Editing a helical minibinder against the NudE hydrolase of Brevibacillus

The surface covered by the binder comprised a helix rich in charged side chains and the loops around it, where nonpolar residues offered places to pack. It belonged to the Brevibacillus adenosine nucleotide hydrolase NudE, possibly represented here by a single domain. All structures and binding effects below were predicted by computation, and none was measured.

Target sequence: MGGERFTAPVTVHIFLRKDNNILLLRRYQTGYEDGNYSVVAGHLDGGEQVIEAAIREAREEAGIILKPDQVTITGIMHRLSNDERIDFFVTATEWSGEIYNAEPHKCDELAWFSIHDLPQNTISYIKKAIELSVSQSDIWFNSYGFDNKEG

Starting binder sequence: NKYSEEKEKIADIIIEILLALNRERKELRKMLKESGNDDEIIKKMIKVLRRKLRGLDKKLMKIMQ

Predicted structure:
């Protein structure tokens, strides 16, 4: 018990949307899910709001500038996988600048995909979050990875 | 209203600065890659620029809240 409390990383995941499409990135040389599709995402650095972290990550990974009022909280996931974490999901449909791969050492493809026809190698919790975002009209919450059927 | 319009103009200026600084960061990262990722001066410049960009993020958050 000592002085140690349970802690978990907090992340933000950004759904950049254009019509029925979503921007995906393929992970490369990161040591985690390499070759599989994710979205623009990263850890909160502490001392920043979720929306602030989303603005920073979108700029750092995709080269675009979001305004705070262009970012909507879409959902929250409590996820158990290799570790336990809290993932915030946000959505933006407008931005300044042109999208480009700003981190080519960690990402080897940045491309638009239909939300109705995601690549087969889309990371499972990302696919779930996209599905919830399409099906839910309000901010959703999901506990992911606590299904003991999977072992 | 006039107050809201002034805040939007300031936000637009911040966005233009963010775009310009981010273009500079893109060029610095290209130069670093061309150096084999070994140029410590370029690495330091990127870190300074990142701090400036994050400072502007905070100003943008404040003005638009």
């Amino acid at each position: 018990m000592g002085g140690e409390r349970f802690t978990a990383p907090v992340t933000v995941h950004i759904f950049l949307r254009k019509d029925n499409n979503i921007l995906l990135l393929r992970r490369y040389q990161t040591g985690y899910e390499d070759g599989n599709y994710s979205v623009v995402a990263g850890h909160l650095d502490g001392g920043e709001q979720v929306i602030e972290a989303a603005i920073r990550e979108a700029r750092e990974e995709a080269g675009i500038i979001l305004k705070p009022d262009q970012v909507t909280i879409t959902g929250i996931m409590h996820r158990l996988s290799n570790d336990e974490r809290i993932d915030f999901f946000v959505t933006a449909t407008e931005w300044s600048g042109e999208i480009y791969n700003a981190e080519p050492h960690k990402c080897d493809e940045l491309a638009w995909f239909s939300i109705h026809d995601l690549p087969q190698n889309t990371i499972s919790y990302i696919k779930k979050a996209i599905e919830l975002s399409v099906s839910q009209s309000d901010i959703w919450f999901n506990s992911y990875g606590f299904d003991n059927k999977e072992g | 209203n006039k107050y809201s319009e002034e805040k939007e103009k300031i936000a637009d200026i911040i966005i233009e600065i963010l775009l310009a600084l981010n273009r500079e960061r893109k060029e610095l990262r290209k130069m670093l890659k061309e150096s084999g990722n070994d140029d410590e001066i370029i690495k330091k410049m990127i870190k300074v620029l990142r701090r400036k960009l994050r400072g502007l993020d905070k100003k943008l958050m404040k003005i638009m809240q």

The 65-residue binder met this surface with two helices. Its first helix lay against target I65 and reached Y100, while its second ran past target R56 and R59 toward P68. Each mutant carried one edit and was compared with the working design, the best sequence found up to that point, which at first was the starting binder.

1. The edit K33M replaced a lysine in the binder's first helix that had no steady contact with the target. It was expected to reduce affinity greatly, and the starting binder was retained. The mutant could not be placed on the target with confidence. Removing a charge may have affected the binder itself, but the contacts offered no explanation.

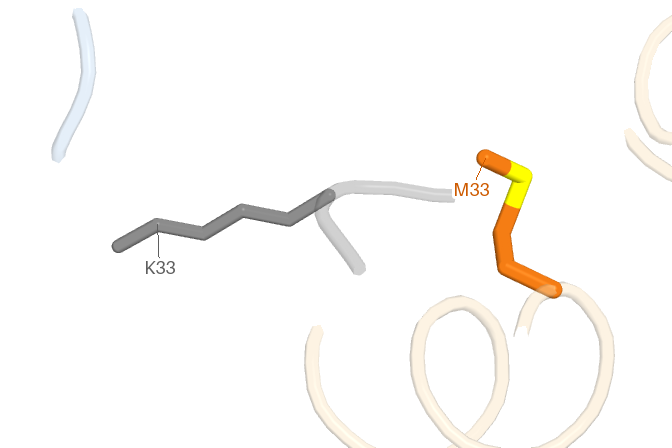
K33M overlaid on the working design's pose, with the old side chain gray and the new one orange; target residues, blue in these close-ups, are too distant to appear here. Dashes in these pictures mark polar contacts in a single prediction; the text follows the consensus of the predictions, so the two can differ.

2. Binder I15, also in the first helix, rested against target I65 and K67 before the edit I15K. A large loss of affinity was expected, and the isoleucine stayed. No reliable binding arrangement emerged. Lysine would have put a positive charge beside a nonpolar isoleucine and another lysine, probably a poor exchange for hydrophobic packing.

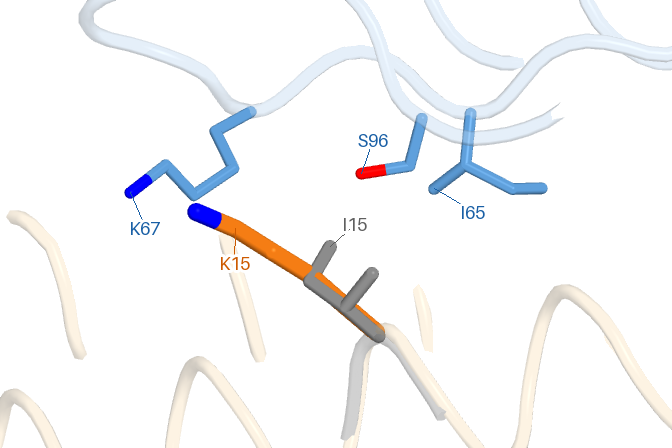
I15K overlaid on the working design's pose, with target I65, K67 and S96.

3. In the second helix, L60T changed a binder leucine that lay against target P68. This edit was expected to reduce affinity sharply and was discarded. The mutant's position on the target was uncertain. Threonine is shorter, more polar and less favorable in a helix than leucine, so it may have both uncovered the proline ring and weakened the supporting helix.

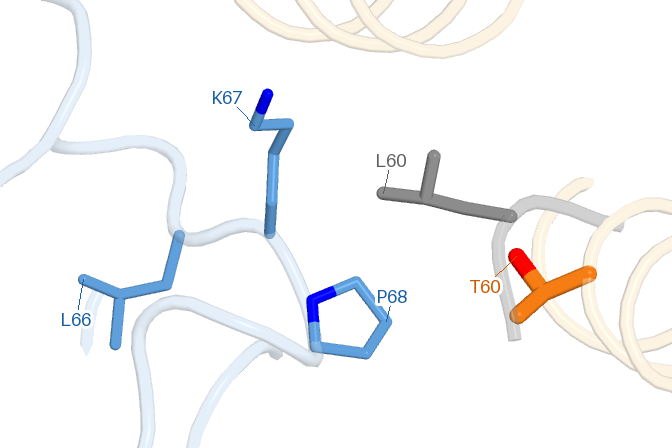
L60T overlaid on the working design's pose, beside target L66, K67 and P68.

4. Binder R50, in the second helix, formed a salt bridge with target E60 but also sat near the like charge of target R56. The edit R50Y was expected to reduce affinity and was not kept. The tyrosine hydrogen-bonded to target D45 and packed against R56, while binder R25 lost its packing against E60. The new contacts and the relief of repulsion apparently did not repay what was lost around E60.

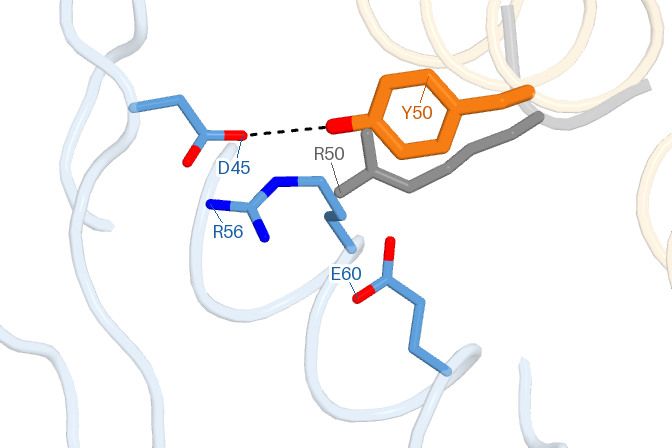
R50Y with target D45, R56 and E60.

5. One helical turn along, R54Y replaced a binder arginine that made salt bridges with target D45 and E48 and leaned on R56 despite their shared charge. Lower affinity was expected, so the arginine remained. Tyrosine preserved the packing on R56 and hydrogen-bonded to D45, but the salt bridges were gone, and binder M61 lost touch with target Q49. A neutral hydroxyl was probably an inadequate substitute for a positive charge among these acidic residues.

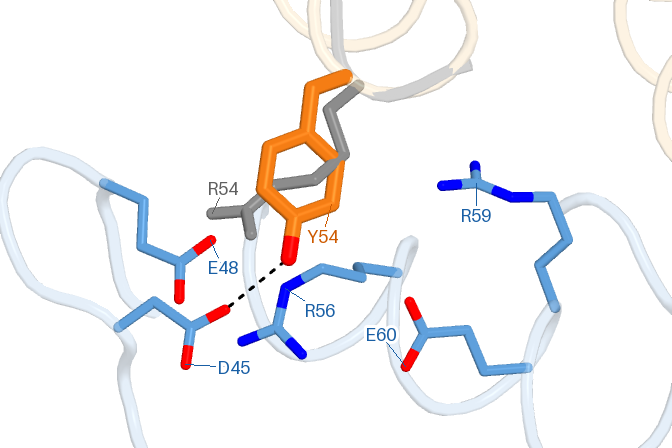
R54Y among target D45, E48, R56, R59 and E60.

6. Near the end of the second helix, binder M64 lay across target K67, P68 and D69. Shortening it with M64S was expected to reduce affinity substantially, and the working design stood. The modelling gave no dependable complex. Serine presumably lacked the reach and nonpolar surface with which methionine had covered this stretch of the target.

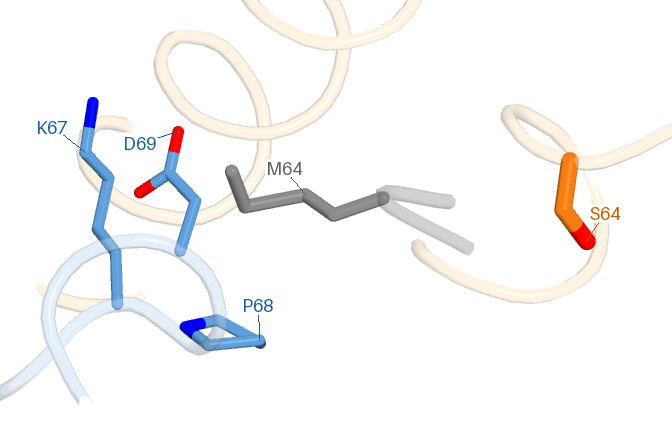
M64S overlaid on the working design's pose, with target K67, P68 and D69.

7. The edit D12W put tryptophan in place of a first-helix aspartate that made no consistent contact with the target. Affinity was expected to fall steeply, and the mutant was set aside. It had no well-defined placement on the target. Added bulk or the loss of a negative charge could have mattered, but the contacts did not reveal the cause.

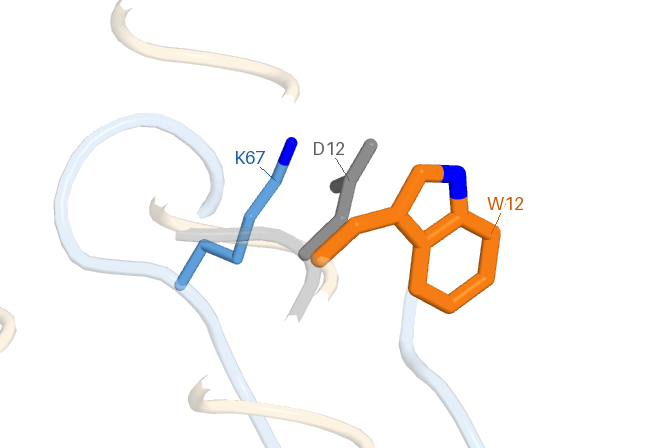
D12W overlaid on the working design's pose, near target K67.

8. Binder L53, in the second helix, packed against target R59 and was exchanged for an aromatic residue in L53Y. The edit was expected to reduce affinity greatly and went no further. No convincing bound structure was obtained. Although aromatic rings can stack on arginine, the space here may have suited leucine's shape and left too little room for tyrosine.

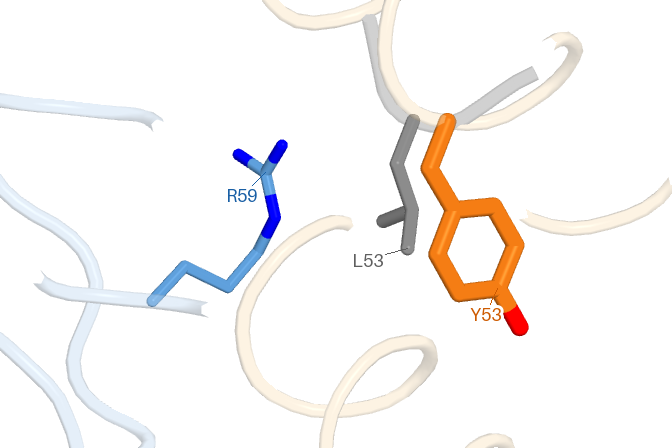
L53Y overlaid on the working design's pose, next to target R59.

9. The edit M61W enlarged a second-helix methionine that touched target Q49, I51, E52 and P68. It was expected to enhance affinity greatly, and this mutant became the working design. Tryptophan kept those partners and also reached target I55, suggesting that its broad ring filled a partly nonpolar patch more completely. Elsewhere, binder L18 gained packing on target R59, L19 met target G97, and N22 hydrogen-bonded to the R59 backbone. Binder R25 lost its packing on target E60, and R50 lost both its salt bridge to E60 and its proximity to R56. The benefit may therefore have included a resettling of the whole interface.

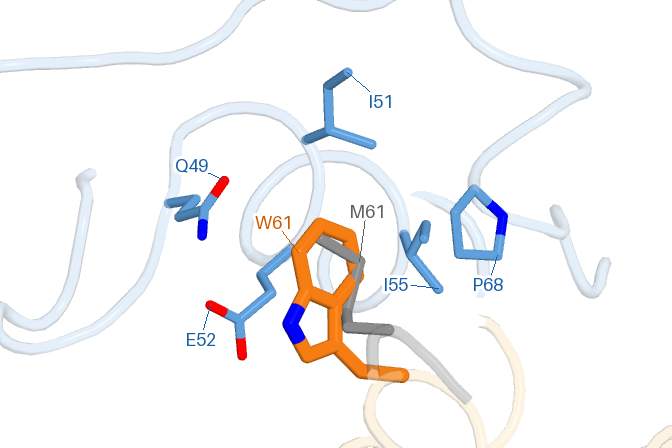
M61W with target Q49, I51, E52, I55 and P68.

10. Binder D57, in the second helix, formed a salt bridge with target R59; D57E kept the charge and added one methylene group. A large reduction in affinity was expected, and aspartate was retained. Glutamate still paired with R59 and now packed against it and target I55 and R56. However, binder L18 lost its packing on R59, N22 lost a hydrogen bond to R59, and R23 lost its packing on target Y100. The longer side chain probably disturbed an arginine on which both binder helices depended.

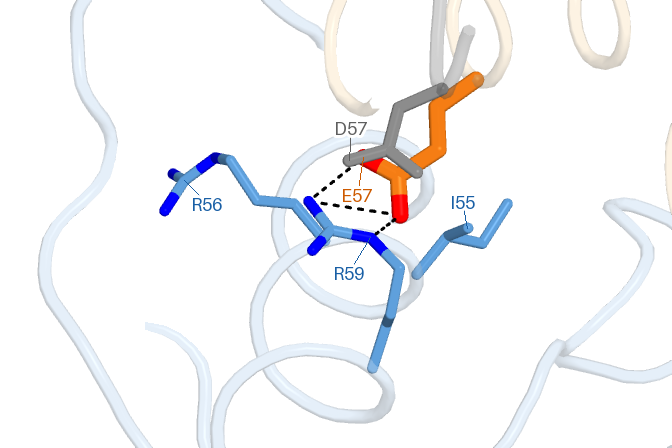
D57E with target I55, R56 and R59.

11. In the first helix, K26M replaced a binder lysine that rested on target Y100. This edit was expected to enhance affinity and joined M61W in the working design. Methionine packed against both Y100 and target A102. Binder R23 also gained a backbone hydrogen bond to Y100, and K58 formed a salt bridge with target E52. An uncharged chain of similar length likely suited the aromatic ring and methyl group of this loop better than lysine had.

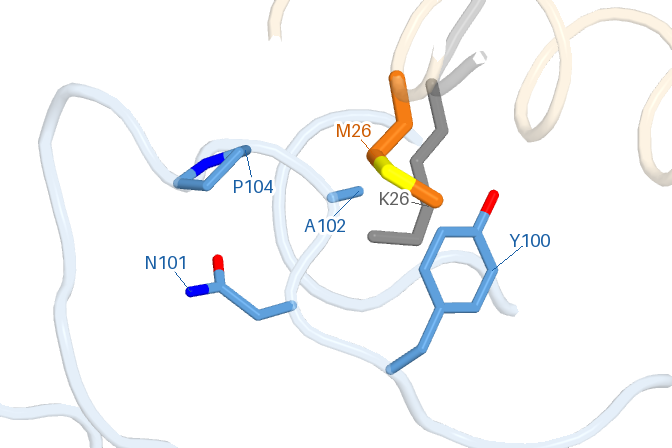
K26M beside target Y100, N101, A102 and P104.

12. The binder leucine packed against target R59 was next made smaller, by L53V. The mutant was expected to have much lower affinity and was dropped. Valine still touched R59, but binder L18 no longer did, and binder N22 gave up its hydrogen bonds to R59, including the backbone one, for a bond to the backbone of target G63. Together with L53Y, this suggested that leucine's particular size and shape helped hold R59 where its other partners could reach it.

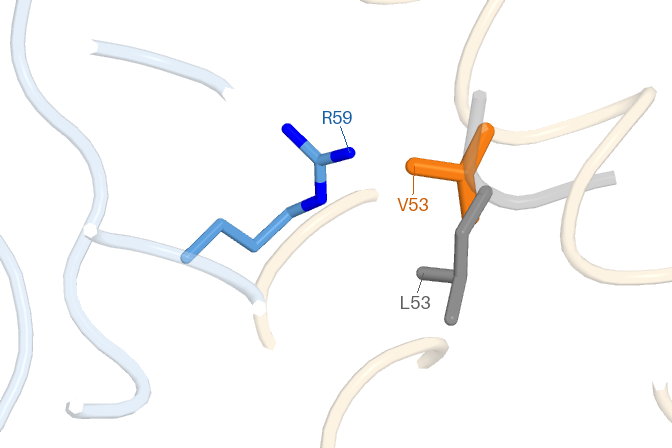
L53V next to target R59.

13. The edit K33M was now made in the design carrying M61W and K26M, where the lysine only grazed target Y28. Here it was expected to enhance affinity, and it was carried forward. Methionine lay against target P104 and H105, whose rings plausibly welcomed a flexible nonpolar chain. The same edit had fared very poorly in the starting binder. The intervening edits may have brought this part of the helix into position, although their separate contributions were not tested.

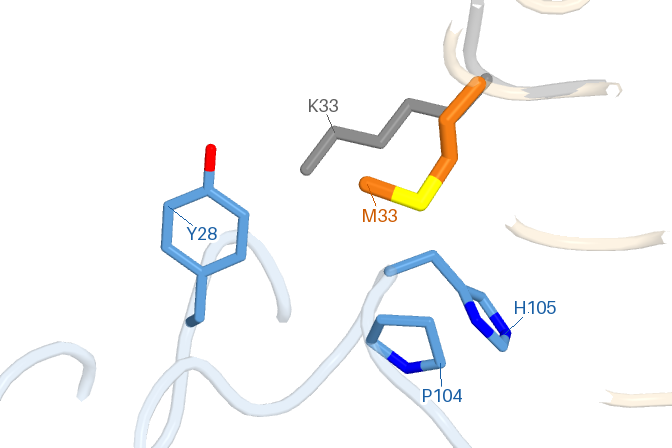
K33M with target Y28, P104 and H105.

14. Binder N22, in the first helix, packed on target R59 and hydrogen-bonded to R59 and Y100, with backbone atoms taking part at both. The edit N22A was expected to reduce affinity severely, so asparagine stayed. The mutant could not be positioned reliably. Alanine's side chain forms no hydrogen bonds, and it probably broke a link between the target's helix and its Y100 loop.

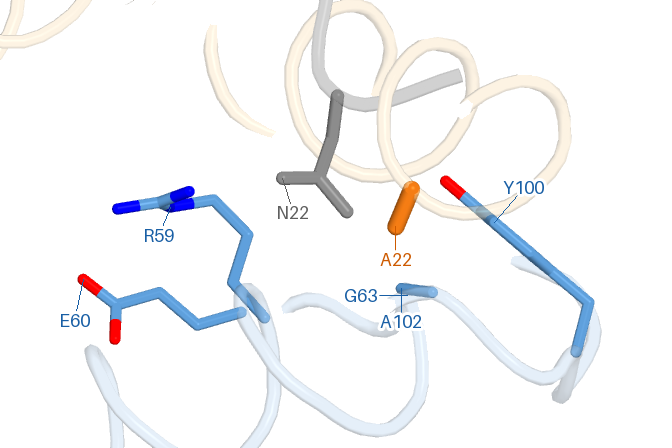
N22A overlaid on the working design's pose, with target R59, E60, G63, Y100 and A102.

15. With N22S, the same binder asparagine, bonded to target R59 and Y100, was exchanged for a small polar residue. A large drop in affinity was expected, leaving the working design unchanged. Again no trustworthy complex was found. Polarity alone seemed insufficient: like alanine, serine lacked the reach of asparagine and the separate donor and acceptor groups of its amide.

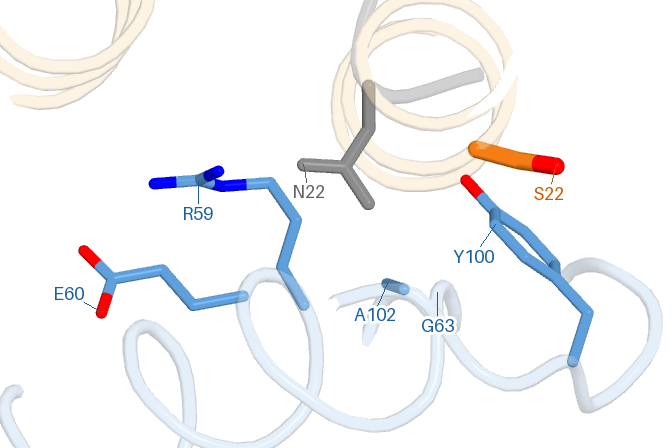
N22S overlaid on the working design's pose, with target R59, E60, G63, Y100 and A102.

16. The neighboring binder residue, R23, packed against target Y100 and made a backbone hydrogen bond to it. The edit R23K was expected to leave affinity essentially unchanged and was not adopted. Lysine preserved both interactions. These apparently relied on the main chain and a long aliphatic stem, which either residue could supply.

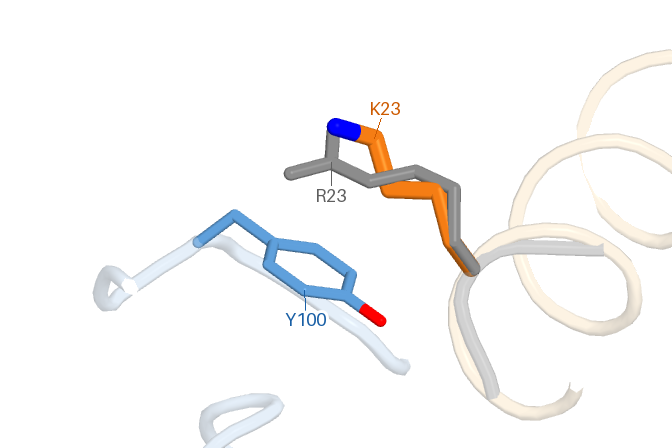
R23K beside target Y100.

17. Binder L18, in the first helix, lay against target R59 and I65 before the edit L18F. The change was expected to reduce affinity greatly, and leucine was kept. How the mutant would sit on the target remained unresolved. Phenylalanine was still hydrophobic, but its larger, rigid ring may have crowded the closely fitted region around R59.

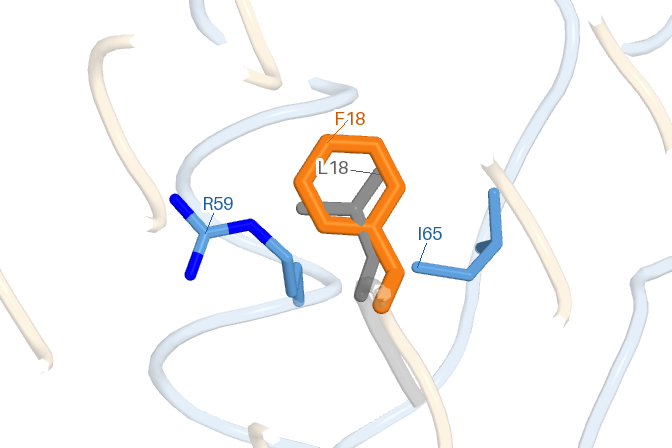
L18F overlaid on the working design's pose, with target R59 and I65.

The best design overall combined M61W, K26M and K33M. It had a confidently modelled interface and was expected to have much higher affinity than the starting binder.

Final binder sequence: NKYSEEKEKIADIIIEILLALNRERMELRKMLMESGNDDEIIKKMIKVLRRKLRGLDKKLWKIMQ

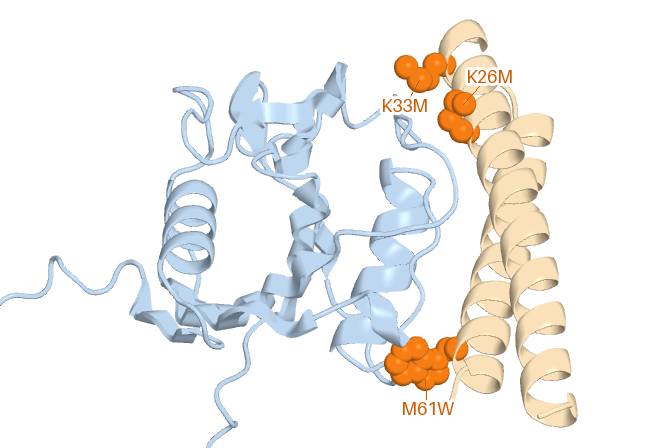
The whole final complex, with the target pale blue, the binder pale orange and the side chains that differ from the start as orange spheres.

The predictions favored a precise fit around target R59: leucines at binder positions 18 and 53, a short acidic aspartate at 57, and an asparagine at 22 that also reached target Y100. Even conservative replacements in this group were expected to reduce affinity greatly. Nearby, arginine was preferred to tyrosine at binder position 54, facing target D45, and at position 50 in the starting design, although R50 later lost its salt bridge.

Around that center, the predictions favored nonpolar coverage. This meant isoleucine at binder position 15 against target I65, leucine at 60 and methionine at 64 near target P68, and a broad tryptophan at 61 over target I51, I55 and P68. Methionines at 26 and 33 suited the target loop from Y100 to H105, the latter only after the other retained edits were in place, while position 23 accepted arginine or lysine. The changes to avoid were altered size or shape around R59, a positive charge at binder position 15, small polar residues at 60 and 64, and tryptophan at 12, even though that position had made no steady contact with the target.